User: The target is a GCN5-related N-acetyltransferase from Methanoplanus.

Target sequence: METGIYRDSDFSGILSLDSQSGTDSYASAVYFRHAASIHADTFLVARDEERNIAGYCIGGIIPGNPEDGWILKIYVDCQRRHEGIGRRLLEETIGVLEDSGVKKICLTVSPANEPALLLYQRYGFTPEERIKDYFGEGEDRFLMVRNKSHPEV

Starting minibinder: SRIKKLEEKAAIFLEIMATGDFSKLKSFSKEEKSVFLFMYILIKREGLEFTKENASRALKEYLEENQ

Folding the sequences together gives this model.
């Protein structure tokens, strides 16, 4: 299992993987093409030895506030979720964001997604807000934030 | 007194859980926010009500797991 920056050869595999979440394939294709351009340095992909896509994570930096980063989307193949892929993708994306000068990383997560909540808490994310109907009626999200520790001085 | 400070905030945690108004979390320390999230997850996972008894039990579990 190898993780690295997104390449255009990953596109079809990422689309296939994203169909597991029930998202409209056209909307997904638009999203991933834009993410590959806009978030090129923080779009990480997990590939197996046969070059199948096992998961991905898209980070982003706020253009007008470059110390503020986001985890925009993270997804792992539903058949591979016990392999630590999500943890590895999250760890590496946080590392890339913080190495670039990001000091605060935000994400949103469903209050019902207990495995993700536990993962994020392990990596220093804490809840800041419950945003009612963020993705539509009944689609609440927890806003979670990780602050980078200051360098030892 | 660390445990006592967490216990003193347990009533506030319950209020936040019941109302869904997270505004009071902004003044909390990182540990206090982590305790809140742990309690939330445990109570929701077990299908329990947000009561003082359930919050106290969840705090005890947090402390045992994070020593």
């Amino acid at each position: 299992m190898e993780t690295g920056i997104y390449r255009d050869s990953d596109f079809s595999g990422i689309l296939s993987l994203d169909s597991q979440s029930g998202t409209d394939s056209y909307a997904s294709a638009v999203y991933f093409r834009h993410a590959a351009s806009i978030h090129a340095d923080t779009f990480l992909v997990a590939r197996d030895e046969e070059r199948n896509i096992a998961g991905y994570c898209i980070g982003g930096i706020i253009p007008g506030n470059p110390e503020d980063g986001w985890i925009l989307k993270i997804y792992v193949d539903c058949q591979r979720r016990h392999e630590g892929i999500g943890r590895r993708l999250l760890e590496e994306t946080i590392g890339v964001l913080e190495d670039s000068g990001v000091k605060k990383i935000c994400l949103t997560v469903s209050p019902a997604n207990e495995p993700a909540l536990l993962l994020y808490q392990r990596y220093g994310f804490t809840p800041e807000e419950r945003i009612k109907d963020y993705f539509g009626e009944g689609e609440d999200r927890f806003l979670m934030v990780r602050n980078k520790s200051h360098p030892e001085v | 007194s660390r445990i006592k400070k967490l216990e003193e905030k347990a009533a506030i945690f319950l209020e936040i859980m019941a109302t869904g108004d997270f505004s009071k979390l902004k003044s909390f320390s990182k540990e206090e926010k982590s305790v809140f999230l742990f309690m939330y997850i445990l109570i929701k996972r077990e299908g329990l009500e947000f009561t003082k008894e359930n919050a106290s039990r969840a705090l005890k579990e947090y402390l045992e797991e994070n020593q």

Model: All structures and effects discussed here come from computer prediction, and none has been confirmed by experiment.

User: How should the binder mutant Gly20→Gln/Lys30→Tyr/Tyr40→Glu rank against the starting design, our first parent?

Model: Below it, by prediction. In the parent, loop residue Gly20 grazes target Arg130, while Lys30 and Tyr40 in the second helix rest against target Gly124 and Phe142. The mutant has no reliable docking position. Putting a charge beside Phe142 may be costly, but the three effects can't be separated.

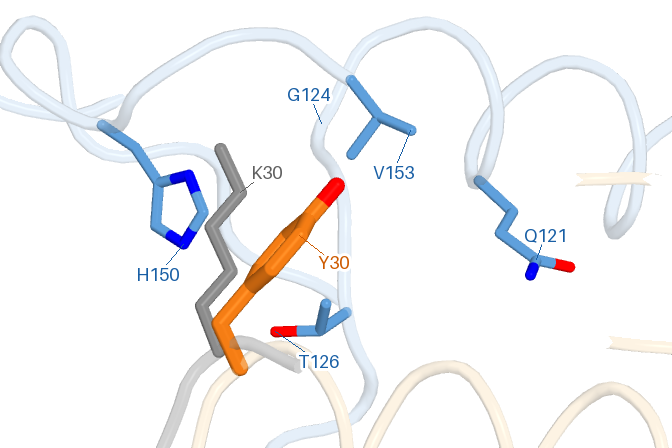
Lys30→Tyr near target Gln121, Gly124 and Thr126, with the old side chain gray, the new one orange and target residues blue. In every panel, a dashed line is a polar contact in that particular model; the text counts only contacts that most of the models share.

User: If we swap in Lys44→Arg, does the binder hold on any differently?

Model: Not really; the predicted hold is much the same. Lys44, in the second helix, only brushes target Glu114. Arginine forms a salt bridge with it and packs against target Ala112, but the binder's Arg45 stops packing against Glu114, which may cancel the gain.

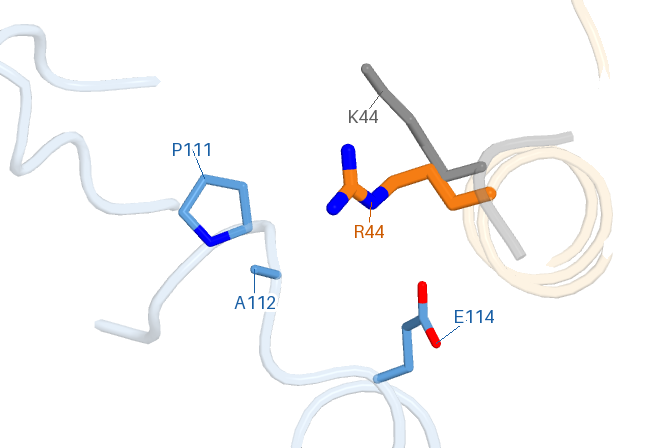
Lys44→Arg with target Pro111, Ala112 and Glu114.

User: Rate Phe22→His/Lys30→Val/Arg45→Ile: helps, hurts or neutral?

Model: It is predicted to hurt, and the binding mode becomes uncertain. The parent's Phe22 reaches from the loop to cover the target strand from Pro127 to Arg130, plus Phe142, and its Arg45 pairs with target Glu114. Histidine is more polar and isoleucine can't form a salt bridge, so either could contribute, as could valine at 30.

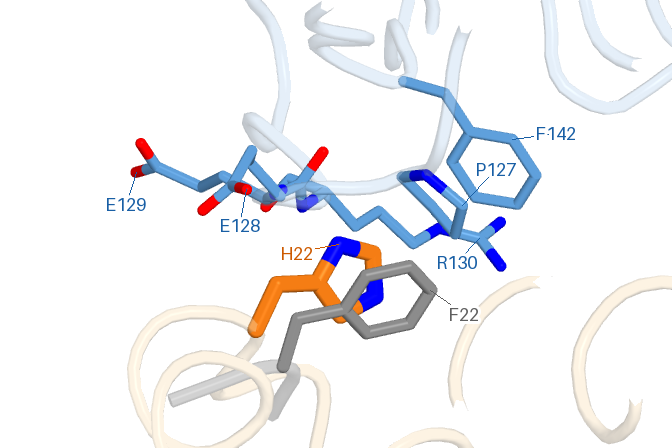
Phe22→His, laid onto the parent's pose, with target Pro127 to Arg130 and Phe142.

User: Where does Phe22→Leu/Ser34→Thr/Phe36→Met rank?

Model: Below the parent in predicted binding, with no dependable pose. Besides the ring at 22, it changes two residues of the second helix: Ser34, which makes a backbone hydrogen bond to target Gln121, and Phe36, which lies against target Pro127. Losing both rings may leave that strand poorly covered.

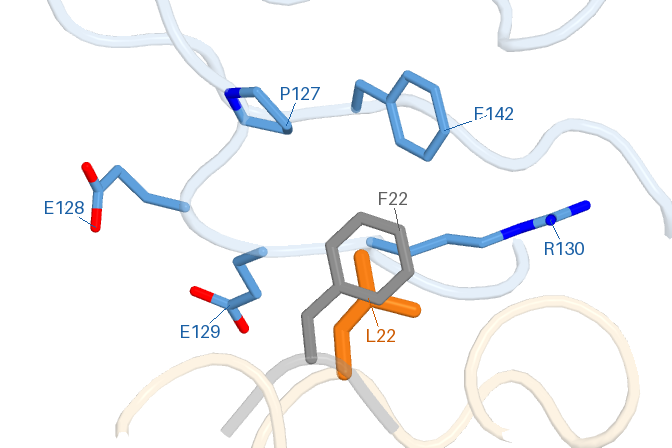
Phe22→Leu beside target Pro127 to Arg130 and Phe142.

User: Does Ser34→Pro change the binder's hold?

Model: Not appreciably, as modelled. Proline has no backbone NH to donate and only skims target Gln121, so the hydrogen bond goes. The salt bridge from binder Lys33 to target Glu128 also disappears, which suggests that neither link is essential here.

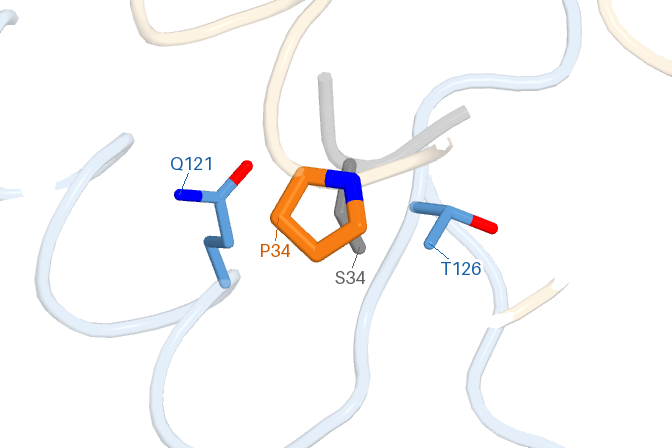
Ser34→Pro with target Gln121 and Thr126.

User: Does Ile41→Trp help or hurt?

Model: The prediction is that it hurts. Ile41 sits in the second helix and nestles against Glu114, Leu117 and Leu118 on a target helix. With tryptophan the binder finds no convincing placement, perhaps because the large, flat ring fits poorly where a compact, branched side chain sat.

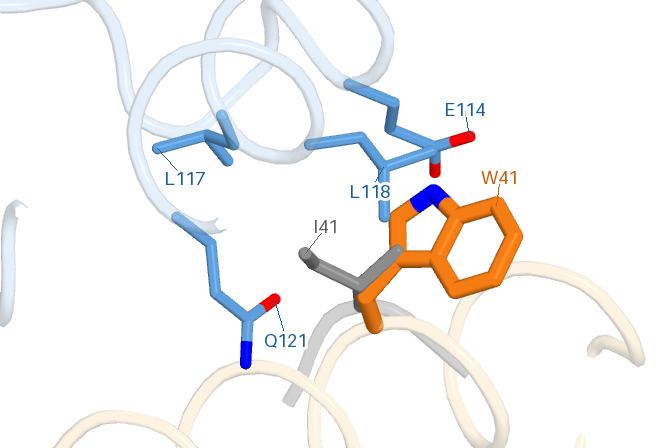
Ile41→Trp, laid onto the parent's pose, with target Glu114, Leu117, Leu118 and Gln121.

User: How does Phe36→Tyr compare with the parent?

Model: Its predicted binding is weaker. Phe36 packs against target Pro127, and adding just a hydroxyl leaves the docking unresolved. A plausible reading is that the polar group lands in nonpolar surroundings without a hydrogen-bond partner.

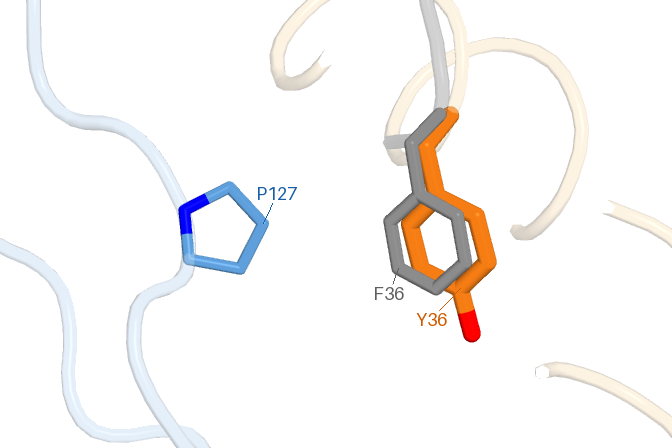
Phe36→Tyr next to target Pro127.

User: Is the hold any different with Lys26→His/Lys33→Arg/Lys44→Phe?

Model: Yes, it is expected to loosen, and no clear pose emerges. In the parent, loop residue Lys26 has no lasting target contact, Lys33 lies on target Thr126 and pairs with Glu128, and Lys44 is near target Glu114. Phenylalanine removes a positive charge beside that acid, though the other replacements may matter as much.

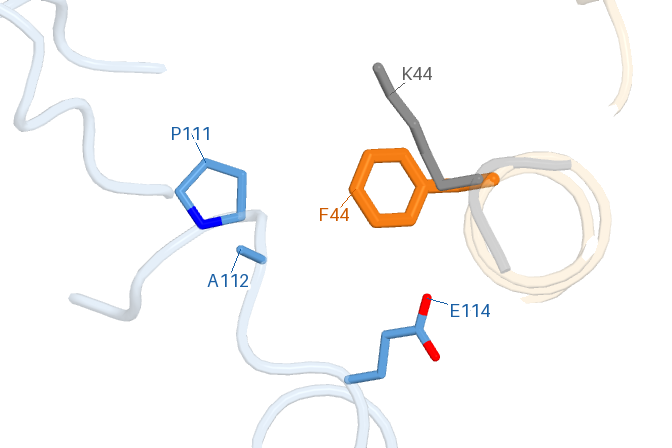
Lys44→Phe, laid onto the parent's pose, with target Pro111, Ala112 and Glu114.

User: How would you rate Ile41→Pro?

Model: As harmful, by prediction. Isoleucine's packing on target Glu114, Leu117 and Leu118 gives way to an uncertain pose. Proline reaches less far and tends to kink a helix. Together with the tryptophan result, this suggests that the site needs a well-fitted side chain on an intact helix.

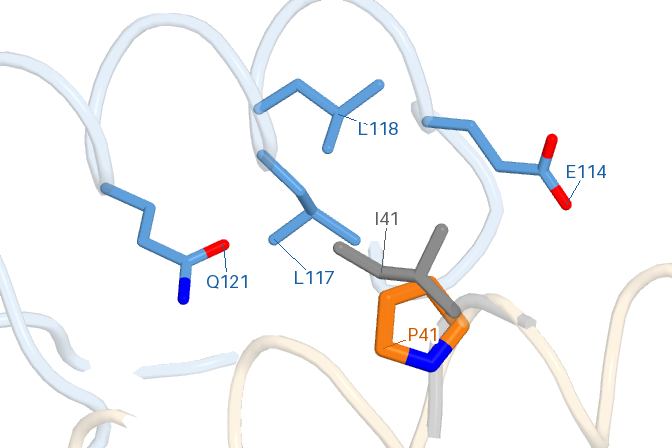
Ile41→Pro, laid onto the parent's pose, with target Glu114, Leu117, Leu118 and Gln121.

User: Where would Phe22→Tyr/Leu37→Gly/Tyr40→Phe place?

Model: Below the parent, in the computed ranking, and without a trustworthy pose. Leu37, in the second helix, spans target Gln121 and Pro127. Glycine removes that side chain and favors helices less, making it a likely suspect. However, positions 22 and 40, which both meet target Phe142 in the parent, also gain and lose a hydroxyl, respectively.

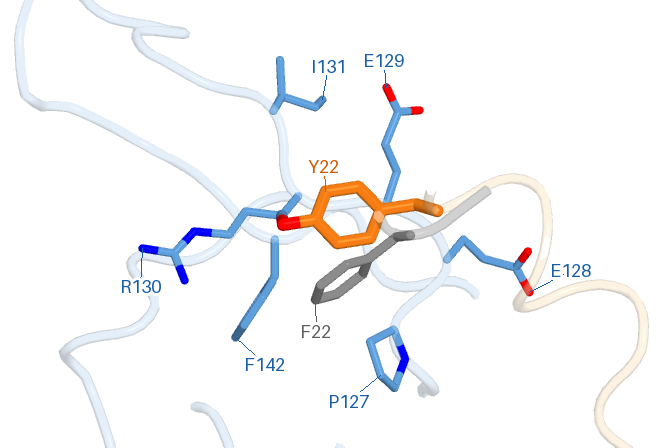
Phe22→Tyr with target Pro127 to Ile131 and Phe142.

User: Does Phe22→Leu alone alter the hold?

Model: Not really; it is predicted to match the parent. Leucine gives up target Pro127 and Glu128 but keeps Glu129, Arg130 and Phe142, while binder Tyr40 picks up target Leu117. A ring therefore seems optional here, and the earlier Leu22 mutant's decline probably involves Thr34 or Met36.

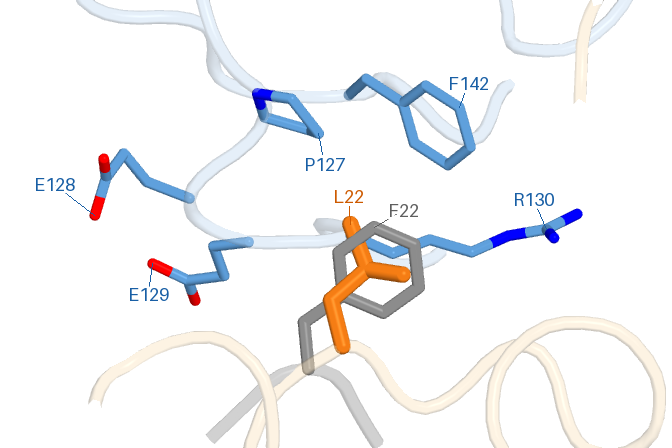
Phe22→Leu against target Pro127 to Arg130 and Phe142.

User: Is Phe22→Tyr/Phe38→Trp/Ile41→Phe helpful, harmful or neutral?

Model: Harmful, according to the prediction, with the binder's position left in doubt. All three side chains grow: Phe22 on the target strand, Phe38 at the fringe of target Gln121, and Ile41 on the target helix. Crowding at 41 would echo the tryptophan result, but this mutant doesn't isolate it.

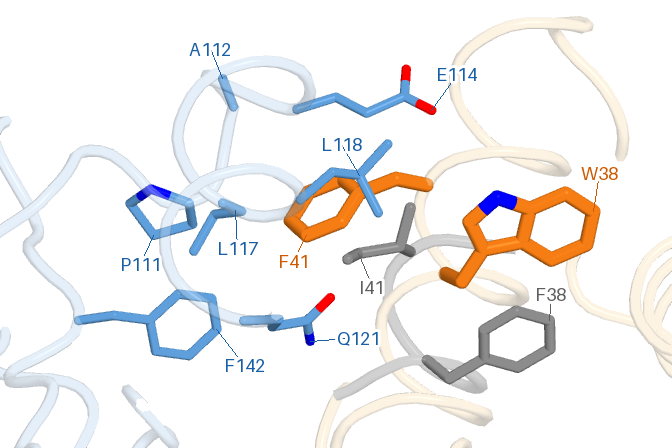
Ile41→Phe and Phe38→Trp near target Glu114, Leu117, Leu118 and Gln121.

User: How should Lys33→Leu/Ser34→Ile/Leu37→Tyr rank?

Model: Lower than the parent for predicted binding, with no settled docking. Leucine can't keep Lys33's salt bridge to target Glu128, and the larger residues at 34 and 37 may crowd target Gln121. Since the Pro34 mutant does without that bridge, its loss alone is an unlikely explanation.

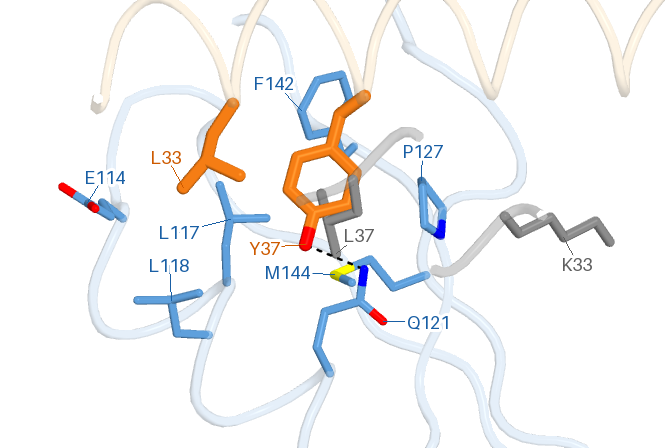
Leu37→Tyr and Lys33→Leu near target Leu117, Gln121, Pro127 and Phe142.

User: With Ser34→Asn/Met39→Leu/Leu42→Glu, does the binder grip differently?

Model: No, the modelled grip is about the same. Asn34 keeps the backbone hydrogen bond to target Gln121, and second-helix positions 39 and 42 make no persistent target contact before or after. Binder Arg45 loses its packing on target Glu114, with no evident net cost.

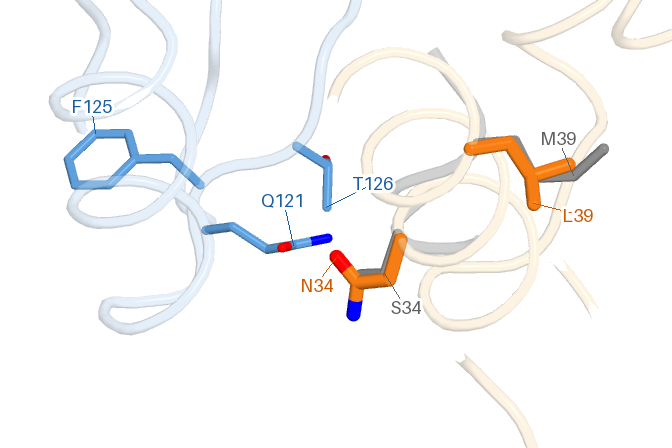
Ser34→Asn and Met39→Leu, with target Gln121, Phe125 and Thr126.

User: What is the rating for Leu25→Lys/Ser34→Ala/Leu37→Gln?

Model: It is expected to hurt, and the complex can't be placed with confidence. The parent's Leu25, in the loop, and Leu37 both lean on target Pro127. Making both polar plausibly suits that nonpolar ring poorly, though Ala34 could also contribute.

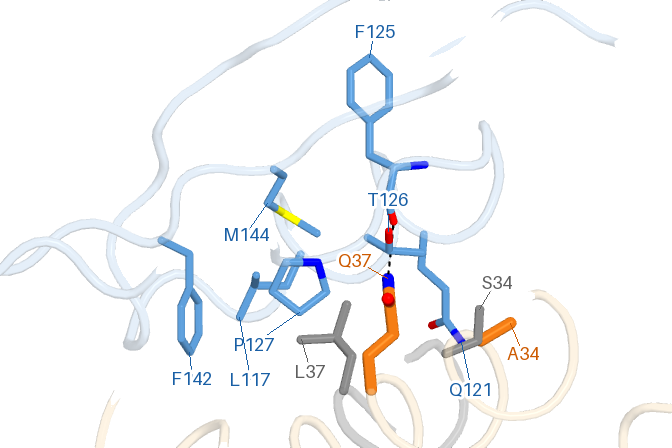
Leu37→Gln and Ser34→Ala near target Gln121, Thr126 and Pro127.

User: How does Lys24→Gly/Leu25→Ala/Lys44→Arg rank against the parent?

Model: Far above it in predicted binding, so it becomes the parent. Position 24 has no stable target contact either way. Ala25 lets go of target Pro127, as does binder Phe36, and Phe13 and Met17 of the binder's first helix now pack there. Met17 also makes a backbone hydrogen bond to target Arg130. Where Lys44 only grazed target Glu114, Arg44 forms a salt bridge with it, packs against it and Ala112, and hydrogen-bonds to the backbone of target Pro111.

Arg44 alone was neutral, so the loop replacements seem to matter, perhaps in concert with it. A more flexible, less bulky loop may let the first helix reach the target.

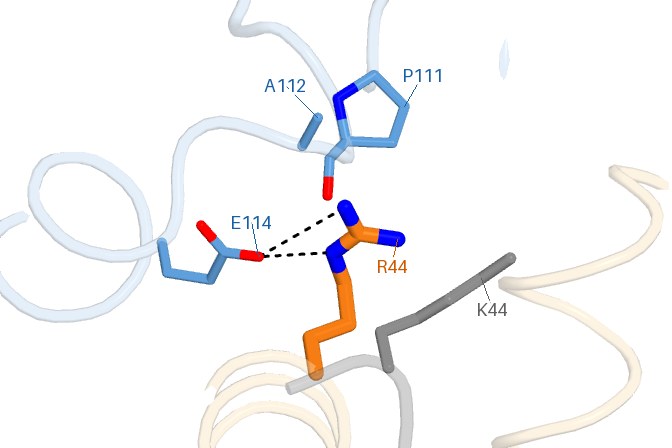
Lys44→Arg alongside target Pro111, Ala112 and Glu114.

User: Does Lys30→Pro change how this parent holds on?

Model: Hardly, by prediction, and the parent stays. Here Lys30 packs against and hydrogen-bonds to target Thr126, pairs with Glu128 and bonds to the backbone of Val145. Proline keeps only a glancing touch on Thr126. The contacts don't explain why so much can go at so little cost.

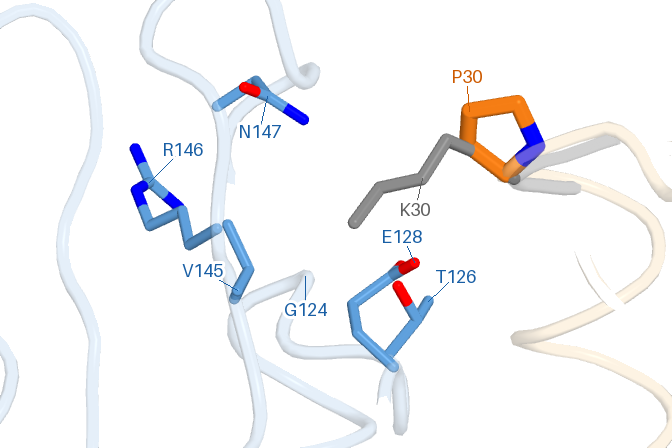
Lys30→Pro with target Thr126, Glu128 and Val145.

User: Rate Leu37→Lys/Phe38→Pro/Arg45→Glu: helps, hurts or neutral?

Model: It is predicted to hurt badly, leaving no credible pose. In the parent, Leu37 lies against target Gln121 and Pro127, Phe38 against Leu118 and Gln121, and Arg45 against Glu114. The mutant puts a charge into a packed site, a proline in mid-helix and an acid opposite an acid. Any of these could be responsible.

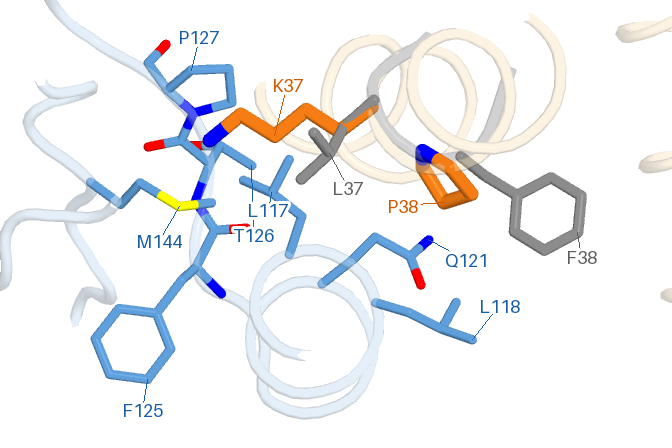
Leu37→Lys and Phe38→Pro, laid onto the parent's pose, with target Leu118, Gln121 and Pro127.

User: Where does Met39→Leu rank on its own?

Model: Above the parent in predicted binding, and it is carried forward. Neither side chain keeps a contact with the target, so direct contacts can't account for the gain. Leucine may steady the second helix within the binder. It also appeared in a neutral triple mutant of the starting design, so its benefit may depend on context.

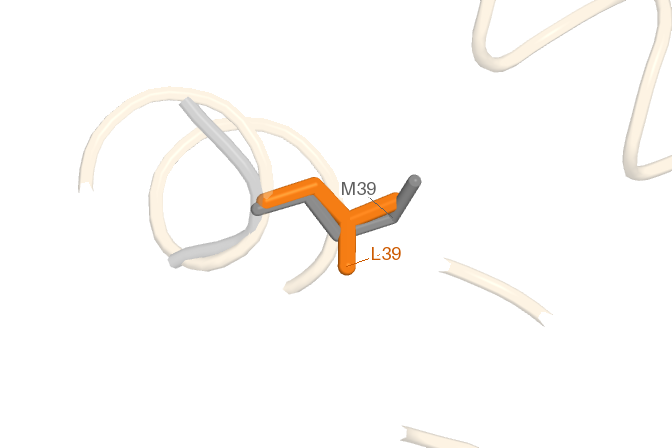
Met39→Leu, with no target residue near enough to be drawn.

User: Which design is best overall?

Model: The one carrying Lys24→Gly/Leu25→Ala/Met39→Leu/Lys44→Arg. It has a confidently modelled interface and is predicted to bind far better than the start.

Final sequence: SRIKKLEEKAAIFLEIMATGDFSGAKSFSKEEKSVFLFLYILIRREGLEFTKENASRALKEYLEENQ

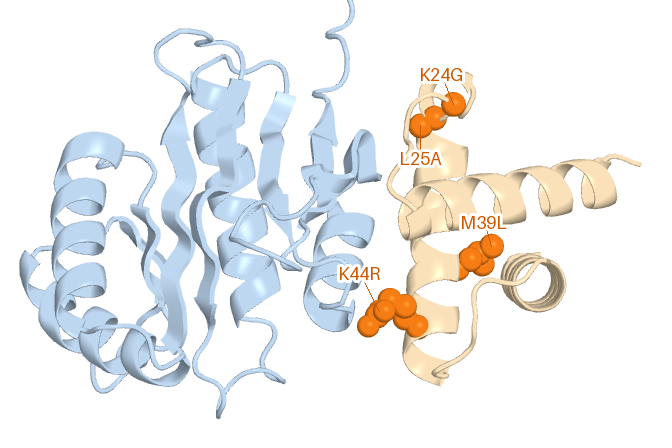
The final complex, with the target pale blue, the binder pale orange and side chains that differ from the start as orange spheres.

User: What does this target want from a binder?

Model: The predictions favor nonpolar cover for the target's Pro127 and Phe142, supplied by binder Phe13, Met17, Phe22, Leu37 and Tyr40, with backbone hydrogen bonds from Met17 and Ala18 to target Arg130. Leucine also serves at 22 in the starting design. On the target helix, they favor a compact, branched Ile41 against Leu117 and Leu118, flanked by Phe38 and Tyr40, and a positive Arg44 reaching Glu114 and the Pro111 backbone. That arginine pays off in company with small loop residues at 24 and 25, and leucine is preferred at 39 in that setting.

The polar contacts of binder positions 30 and 34 look more dispensable. The predictions argue against tryptophan or proline at 41 and, in the starting design, tyrosine at 36. Replacing Leu37 or removing the positive charge at 44 or 45 also looks risky, although that evidence comes only from combined replacements.